Designing a minibinder against an HPr family phosphocarrier protein

The target is an HPr family phosphocarrier protein from an Oscillospiraceae bacterium: MTIRFASVNDIKEFVSIATVQPFSIRVDDGEHCVNATSFMEMCTLDFRKPLAVDAGSAENEAQLALAAQNYIAS

The starting design is a minibinder of 93 residues: SIVEIFMEMFKRFLRRFRKSVSGRKRELFERLKERYEKKLREILKRFIKQFEEEMKAKGKKAKKEDEEKLVSQLKLIMENFMEEFIEVIEKHN

Folding the sequences together gives this model.
Amino acid sequence: MTIRFASVNDIKEFVSIATVQPFSIRVDDGEHCVNATSFMEMCTLDFRKPLAVDAGSAENEAQLALAAQNYIAS
Amino acid sequence: SIVEIFMEMFKRFLRRFRKSVSGRKRELFERLKERYEKKLREILKRFIKQFEEEMKAKGKKAKKEDEEKLVSQLKLIMENFMEEFIEVIEKHN
């Protein structure tokens, strides 16, 4: 799935959501792929671009998509 | 510069926190300190550059409100770096 952020507050909220999930989540801007549970790492991504999310399985992605609805890009 | 103001605040935080770090964790502290300082500086510079580009694209008048919003975002970044740094050090065993 693909996500987008409009502010630093969005990033912090997404990191909080990712941190409570029982599976690993990585986020990729096409040049860097980082751990979604680290705010510092997430800040290294280019937020002007849509970001690719990998939660390991389709079931995990569906669960994450429900929790992070506000950040899903079309 | 605003970058150096935030970096000095972060370095002061590190100096205070170091006093509470046990000798066993001091090596980890020093490695993470260098990494976090480098990344914080890079990220602050990038946000300022993006802000400047955005203001030019919008007809080039930065209002006081826009500048206050930028400063608020930079502060939030620094504060979250501090929180994460503490968590990483304290949870390391």

The site on the target includes helical residues V8, N9, K12, F39, M40, E41, C43 and T44, and loop residues T37, S38, L45, D46, F47 and R48. It offers a nonpolar patch bordered by charged and polar groups. The binder approaches with helix 2, which runs from the target's M40 toward R48, and helix 3, which lies along V8, K12 and F39. Both chains start with a phenylalanine at position 47, so keep track of which is meant.

Each trial makes one or more swaps in the running best and is compared with it. All structures and outcomes here come from computational prediction, with no laboratory measurement behind them.

Trial 1. The swap is F47V in helix 2, where the binder's phenylalanine packs against the target's V8 and F47. Binding-wise, the F47V variant is predicted to be impaired, and the starting design remains the running best. Valine only grazes V8 and misses the target's F47. The binder's R46 also stops packing on T44, and I77 on F39, although L76 picks up K12. Valine is probably too short to reach the target's aromatic ring from here.

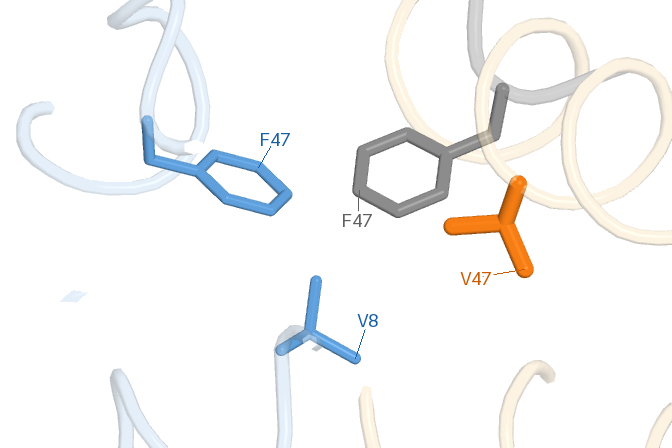
The binder's F47V swap beside the target's V8 and F47, with the old side chain in gray, the new one in orange and target residues in blue. These views use one predicted model apiece and draw its polar contacts as dashes; the discussion ignores those that don't recur across predictions.

Trial 2. E34K and Q50W both fall in helix 2. E34 has no steady contact with the target, while Q50 packs against its R48. Predicted affinity for the double variant goes up, and it becomes the running best. K34 still makes no steady contact, but W50 spreads across the target's D46, F47 and R48. A broad indole ring suits a loop that presents an aromatic residue and a long arginine side chain. Tryptophan is thus the likelier contributor, though this trial cannot separate the swaps.

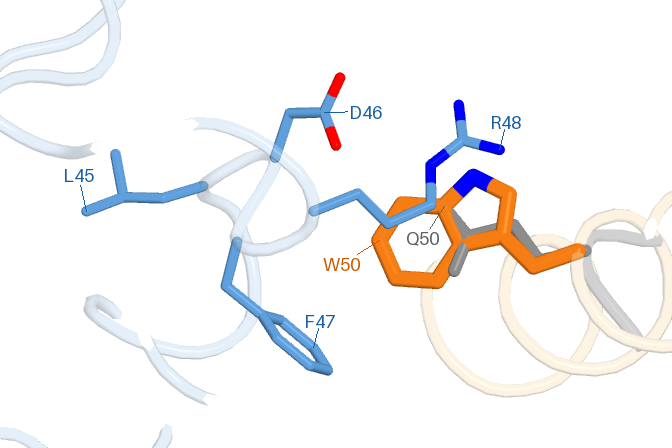
Q50W at the target's L45, D46, F47 and R48.

Trial 3. E53R, Q73A and F81D are made together. In helix 2, E53 forms a salt bridge with the target's R48; in helix 3, Q73 rests on V8, and F81 on F39 and M40. Set against the target, this variant shows a large predicted loss in affinity and is dropped. The complex cannot be modelled with confidence, so there are no new contacts to read. Arginine facing arginine and a carboxylate on a nonpolar patch are both plausible liabilities.

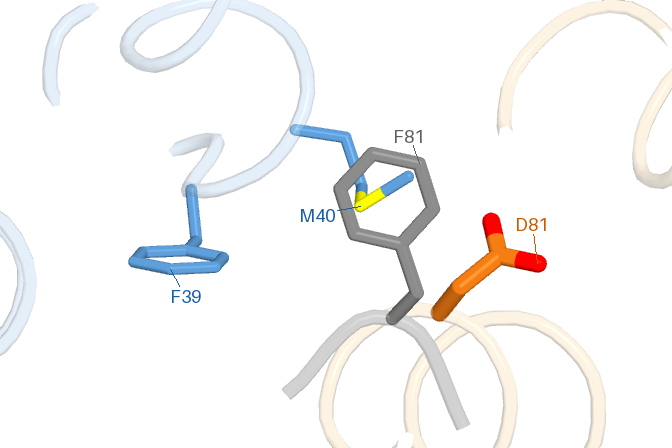
F81D next to the target's F39 and M40.

Trial 4. R35K changes a helix 2 residue that lightly brushes the target's M40 and E41. The predicted interaction between the target and the R35K variant is essentially unaffected, so R35 stays. Lysine keeps the positive charge and packs on M40, but that contact apparently adds little at this edge of the interface.

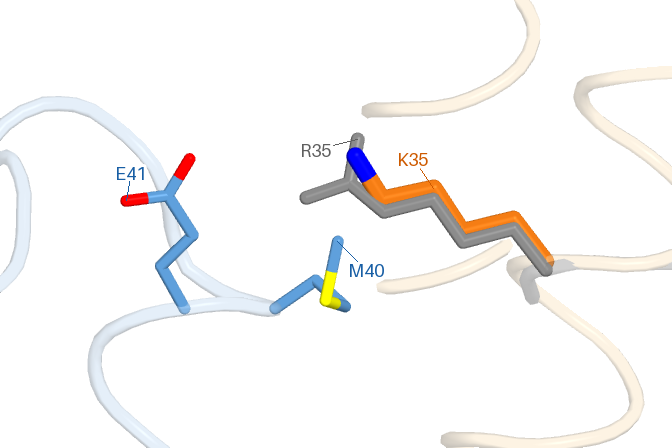
R35K near the target's M40 and E41.

Trial 5. W50V replaces the tryptophan lying across the target's D46, F47 and R48. In predicted binding, the W50V variant is impaired, and W50 is retained. Valine touches only R48, as the original glutamine did. This single swap shows that tryptophan matters here, most likely because it covers more of the loop.

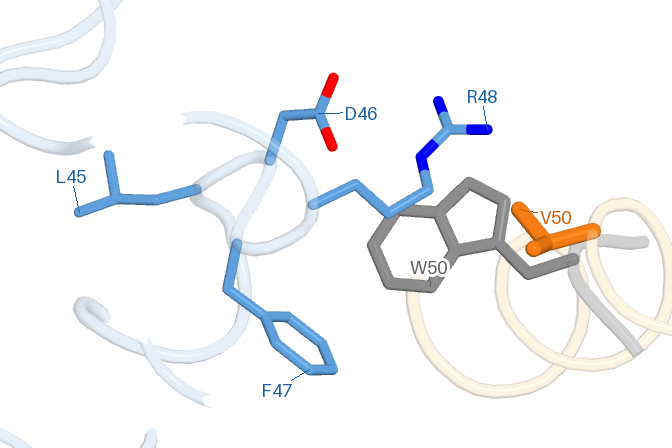
W50V beside the target's L45, D46, F47 and R48.

Trial 6. The swaps are Y36F, W50H and I77V. The binder's Y36 packs on the target's M40, W50 on the loop from D46 to R48, and I77 on V8 and F39. Predicted affinity for this variant goes down sharply, and it is set aside. F36 keeps M40. H50 packs on R48 and hydrogen-bonds to it but gives up D46 and F47, while V77 keeps only V8. The binder's L76 also loses N9. Reduced packing on both helices probably outweighs the new hydrogen bond, though no swap can be singled out.

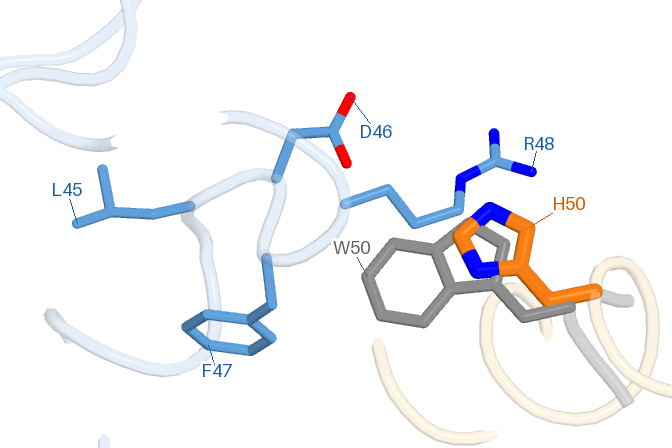
W50H with the target's L45, D46, F47 and R48.

Trial 7. F81Q and E84S alter helix 3. F81 sits on the target's F39 and M40, while E84 packs against S38 and hydrogen-bonds to it and to the backbone of F39. For this variant, the model gives a large loss in affinity, and neither swap is kept. No reliable binding arrangement emerges. Glutamine is a poor substitute for a nonpolar ring, and serine may be too short for the glutamate's hydrogen bonds; either could account for the result.

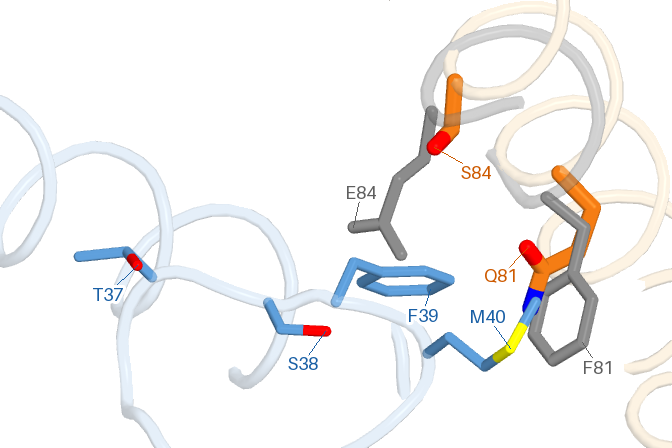
F81Q and E84S facing the target's T37, S38, F39 and M40.

Trial 8. I43M, Q73V and L76T span both helices. The binder's I43 packs on the target's C43, Q73 on V8, and L76 on V8 and N9. The modelled interaction with this variant suffers badly, leaving the running best in place. M43 still meets C43, but V73 only skims V8, and T76 has little contact with V8 or N9. The shorter side chains may leave helix 3 poorly seated, although a cost from methionine cannot be excluded.

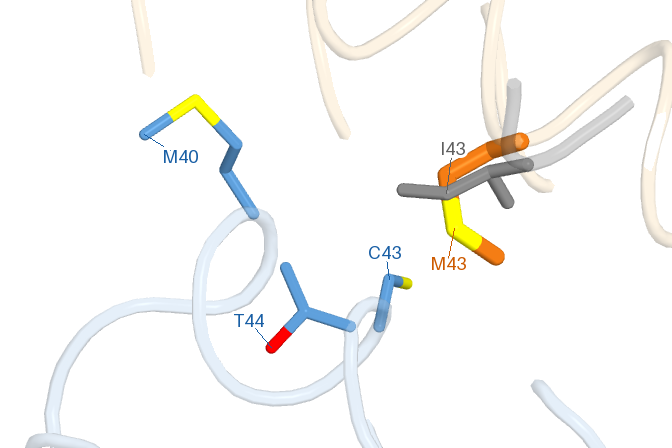
I43M among the target's M40, C43 and T44.

Trial 9. F81Y adds a hydroxyl to the ring that packs on the target's F39 and M40. Binding-wise, the F81Y variant is predicted to be severely impaired, so F81 stays. Tyrosine keeps both contacts and even hydrogen-bonds to the backbone of M40, while the binder's Q73 loses its packing on V8. The contacts alone hardly explain so large a drop. Perhaps fitting a polar group into this nonpolar spot shifts helix 3.

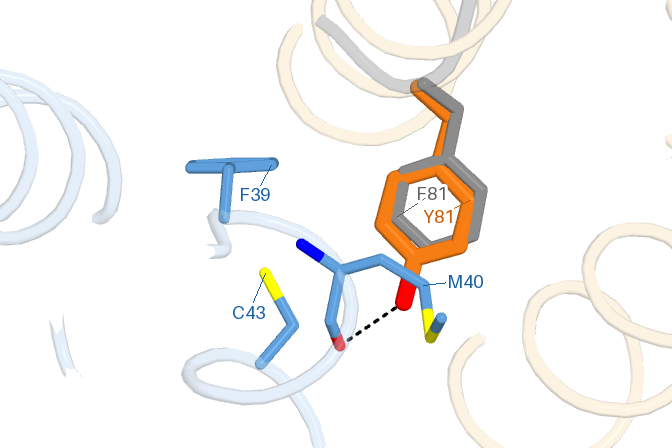
F81Y against the target's F39, M40 and C43.

Trial 10. R35H replaces the arginine that grazes the target's M40 and E41. Predicted affinity for the R35H variant stays about the same, and the swap is not adopted. Histidine makes only glancing contact with M40. Together with the lysine result, this suggests that position 35 contributes little.

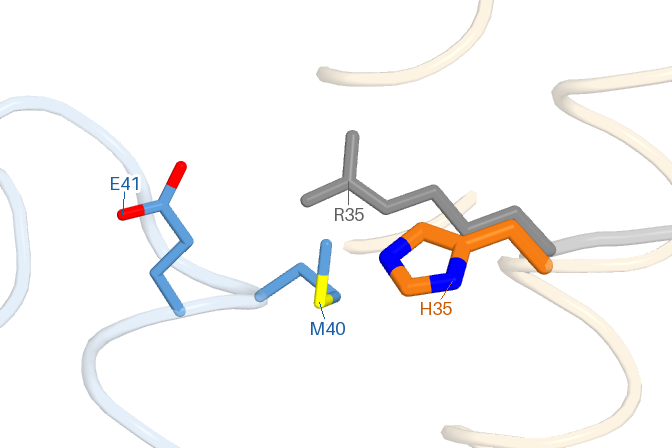
R35H alongside the target's M40 and E41.

Trial 11. N80S, E83N and E84V change the polar residues toward the end of helix 3. N80 hydrogen-bonds to the target's K12 and packs on K12 and F39, E83 forms a salt bridge with K12, and E84 bonds to S38 and the F39 backbone. This variant shows a large computed loss in affinity and is discarded. Its placement on the target is too uncertain to describe. Removing both acidic side chains while shortening N80 plausibly dismantles the polar network here, but the individual costs are unknown.

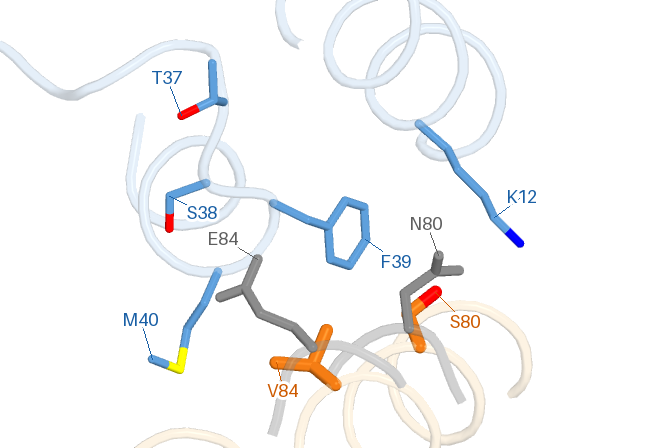
E84V and N80S near the target's K12, T37, S38, F39 and M40.

Trial 12. L76F changes a helix 3 leucine that packs on the target's V8 and N9. The predicted interaction between the target and the L76F variant benefits, making it the running best. Phenylalanine keeps V8 and N9 and extends to K12 and F39, although the binder's Q73 eases off V8. The larger ring probably fills space that leucine left open, meeting the lysine's hydrocarbon stem and the target's aromatic ring.

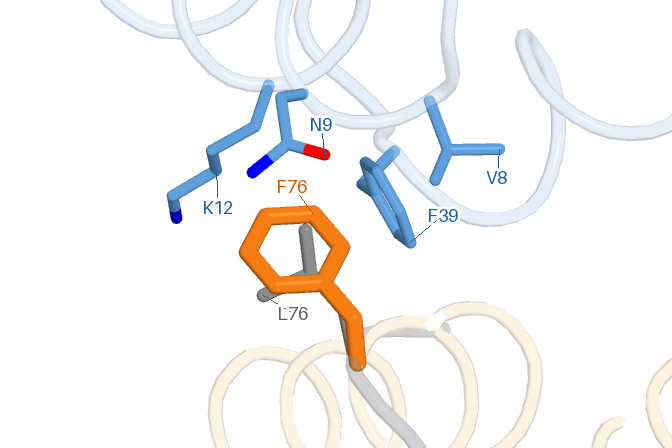
L76F among the target's V8, N9, K12 and F39.

Trial 13. Q73E puts a negative charge on a helix 3 residue that now only brushes the target's V8. In predicted binding, the Q73E variant is practically unchanged, and Q73 remains. Glutamate makes the same faint contact, so it presumably sits far enough out for its charge to stay in water.

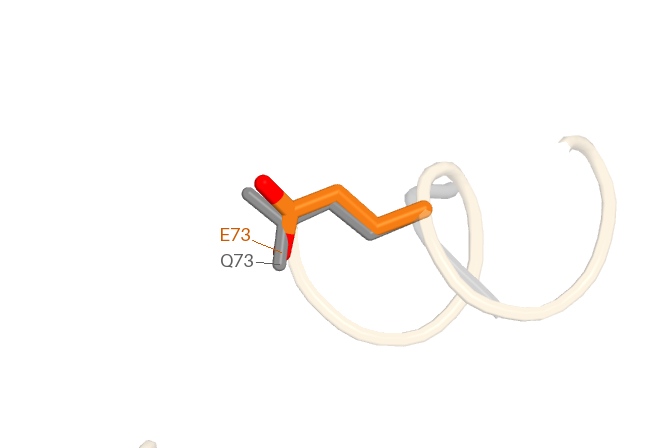
Q73E on the binder, with no target residue close enough to be drawn.

Trial 14. I43Y and N80I are combined. The binder's I43 packs on the target's C43, and N80 lies against K12 and F39, hydrogen-bonding to the lysine. Predicted affinity for this variant goes down steeply, and both swaps are dropped. The model finds no convincing way to seat the binder. Tyrosine may be too bulky beside C43, and branched isoleucine may crowd K12, but the two effects cannot be told apart.

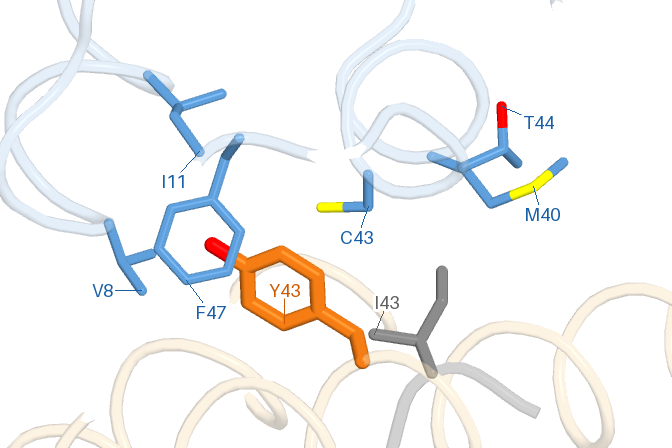
I43Y with the target's V8, I11, M40, C43, T44 and F47.

Trial 15. N80G and M82E both lie in helix 3. N80 bonds to the target's K12 and packs on K12 and F39, whereas M82 has no steady target contact. The pair gives no real change in predicted affinity and is not carried forward. Glycine loses the hydrogen bond and keeps only a trace of the packing, and E82 makes no steady contact. Unless E82 somehow compensates, the asparagine's hydrogen bond appears dispensable in this design.

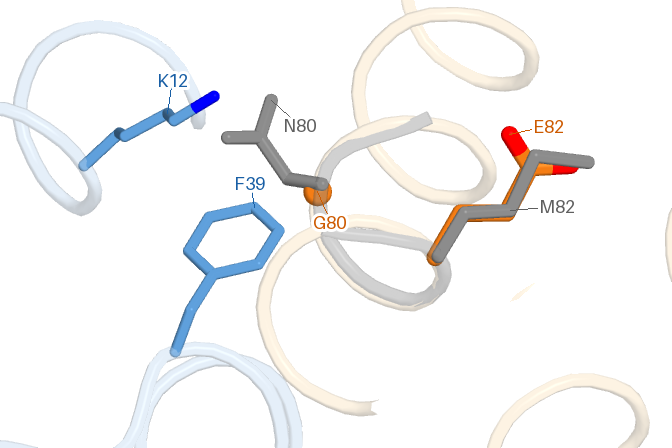
N80G and M82E, shown with the target's K12 and F39.

Trial 16. N80Y replaces the same asparagine, the partner of the target's K12 and F39, with an aromatic ring. The predicted interaction with the N80Y variant suffers greatly, and N80 is kept. Tyrosine packs on both residues but makes no hydrogen bond to K12, and the binder's E83 loses its salt bridge to that lysine. Since glycine was tolerated, bulk is the likelier problem: the ring may push K12 away from its partner.

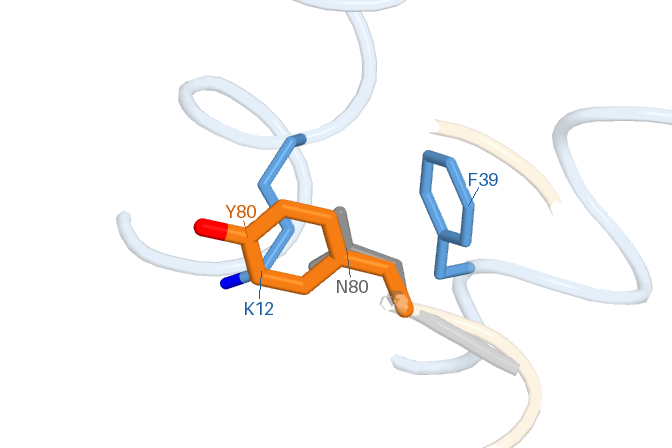
N80Y beside the target's K12 and F39.

Trial 17. The swaps are R35W, E83L and E84Q. The binder's R35 packs on the target's M40 in this design, E83 pairs with K12, and E84 both packs on and hydrogen-bonds to S38 and F39. Binding-wise, this variant is predicted to be impaired, and the running best stands. W35 only grazes M40, and L83 has no steady target contact. Q84 no longer packs on F39 but keeps the hydrogen bonds and adds another to the M40 backbone. The missing salt bridge is a reasonable suspect, though it is not isolated.

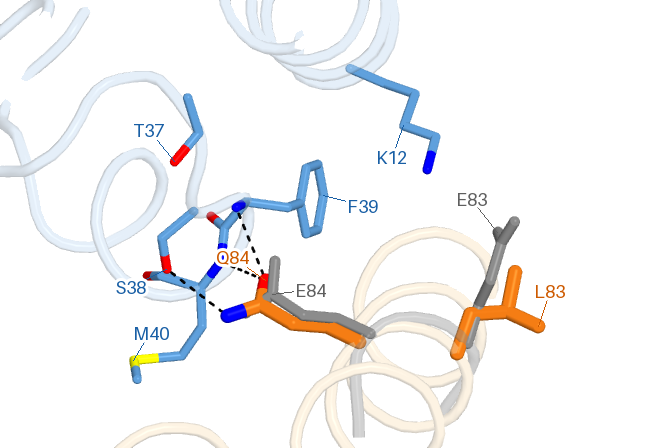
E84Q and E83L opposite the target's K12, T37, S38, F39 and M40.

Trial 18. I43V, R46K and F47I cluster in helix 2. The binder's I43 packs on the target's C43, R46 packs on T44 and hydrogen-bonds to the backbone of C43, T44 and L45, and the binder's F47 meets the target's V8 and F47. Predicted affinity for this variant goes up, and it becomes the running best. V43 touches both C43 and T44, K46 preserves the backbone bonds, and I47 packs on the target's F47, which valine missed in trial 1. The binder's Q73 also regains V8. The smaller side chains may let the helices settle more snugly, but the credit belongs to the set.

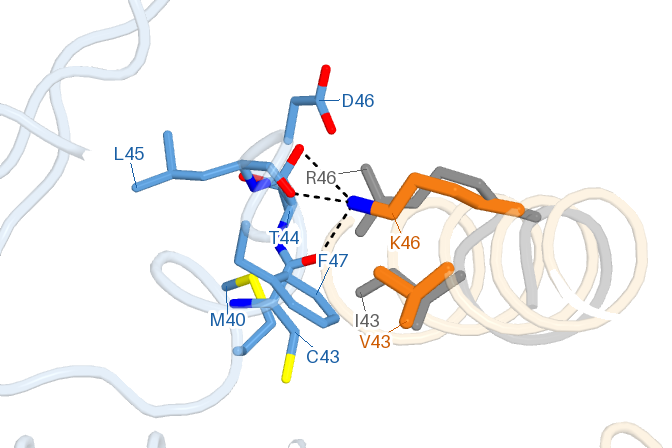
R46K and I43V along the target's M40, C43, T44, L45, D46 and F47.

The best design overall carries E34K, I43V, R46K, F47I, Q50W and L76F. Its modelled interface is confident, and it is predicted to bind far better than the start.

Final design: SIVEIFMEMFKRFLRRFRKSVSGRKRELFERLKKRYEKKLREVLKKIIKWFEEEMKAKGKKAKKEDEEKLVSQLKFIMENFMEEFIEVIEKHN

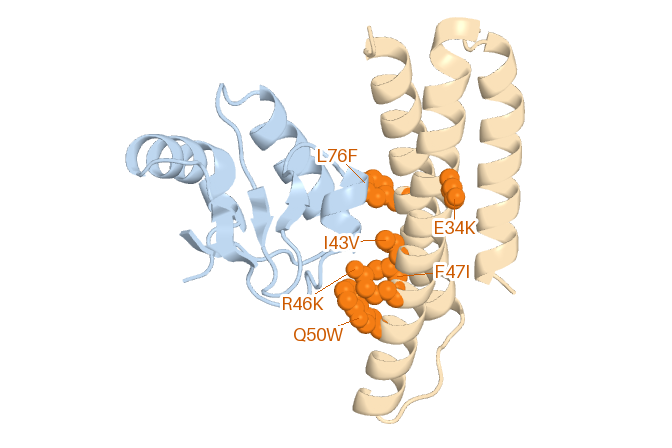
The whole final complex, with the target in pale blue, the binder in pale orange and side chains that differ from the start as orange spheres.

For this target, the predictions favor aromatic packing at three binder positions: tryptophan at 50 across the target's D46, F47 and R48, phenylalanine at 76 across V8, N9, K12 and F39, and phenylalanine at 81 on F39, M40 and C43. Between them, they favor a compact nonpolar residue at 43 and one at 47 long enough to reach the target's F47. The best design also retains Y36 and K39 on the target's M40, and I77 on V8.

Around this core, the favored design has a basic side chain at 46 bonding to the target's backbone from C43 to L45, and glutamates at 53, 83 and 84 facing R48, K12 and S38, respectively. These positions were changed only in combination, so their separate worth is less certain. Position 80 does best kept small, while 35 and 73 tolerate the single swaps tried. The predictions argue against valine at 47 or 50, a bulky ring at 80, any polar group at 81, even a tyrosine hydroxyl, and stripping the acidic side chains from the end of helix 3.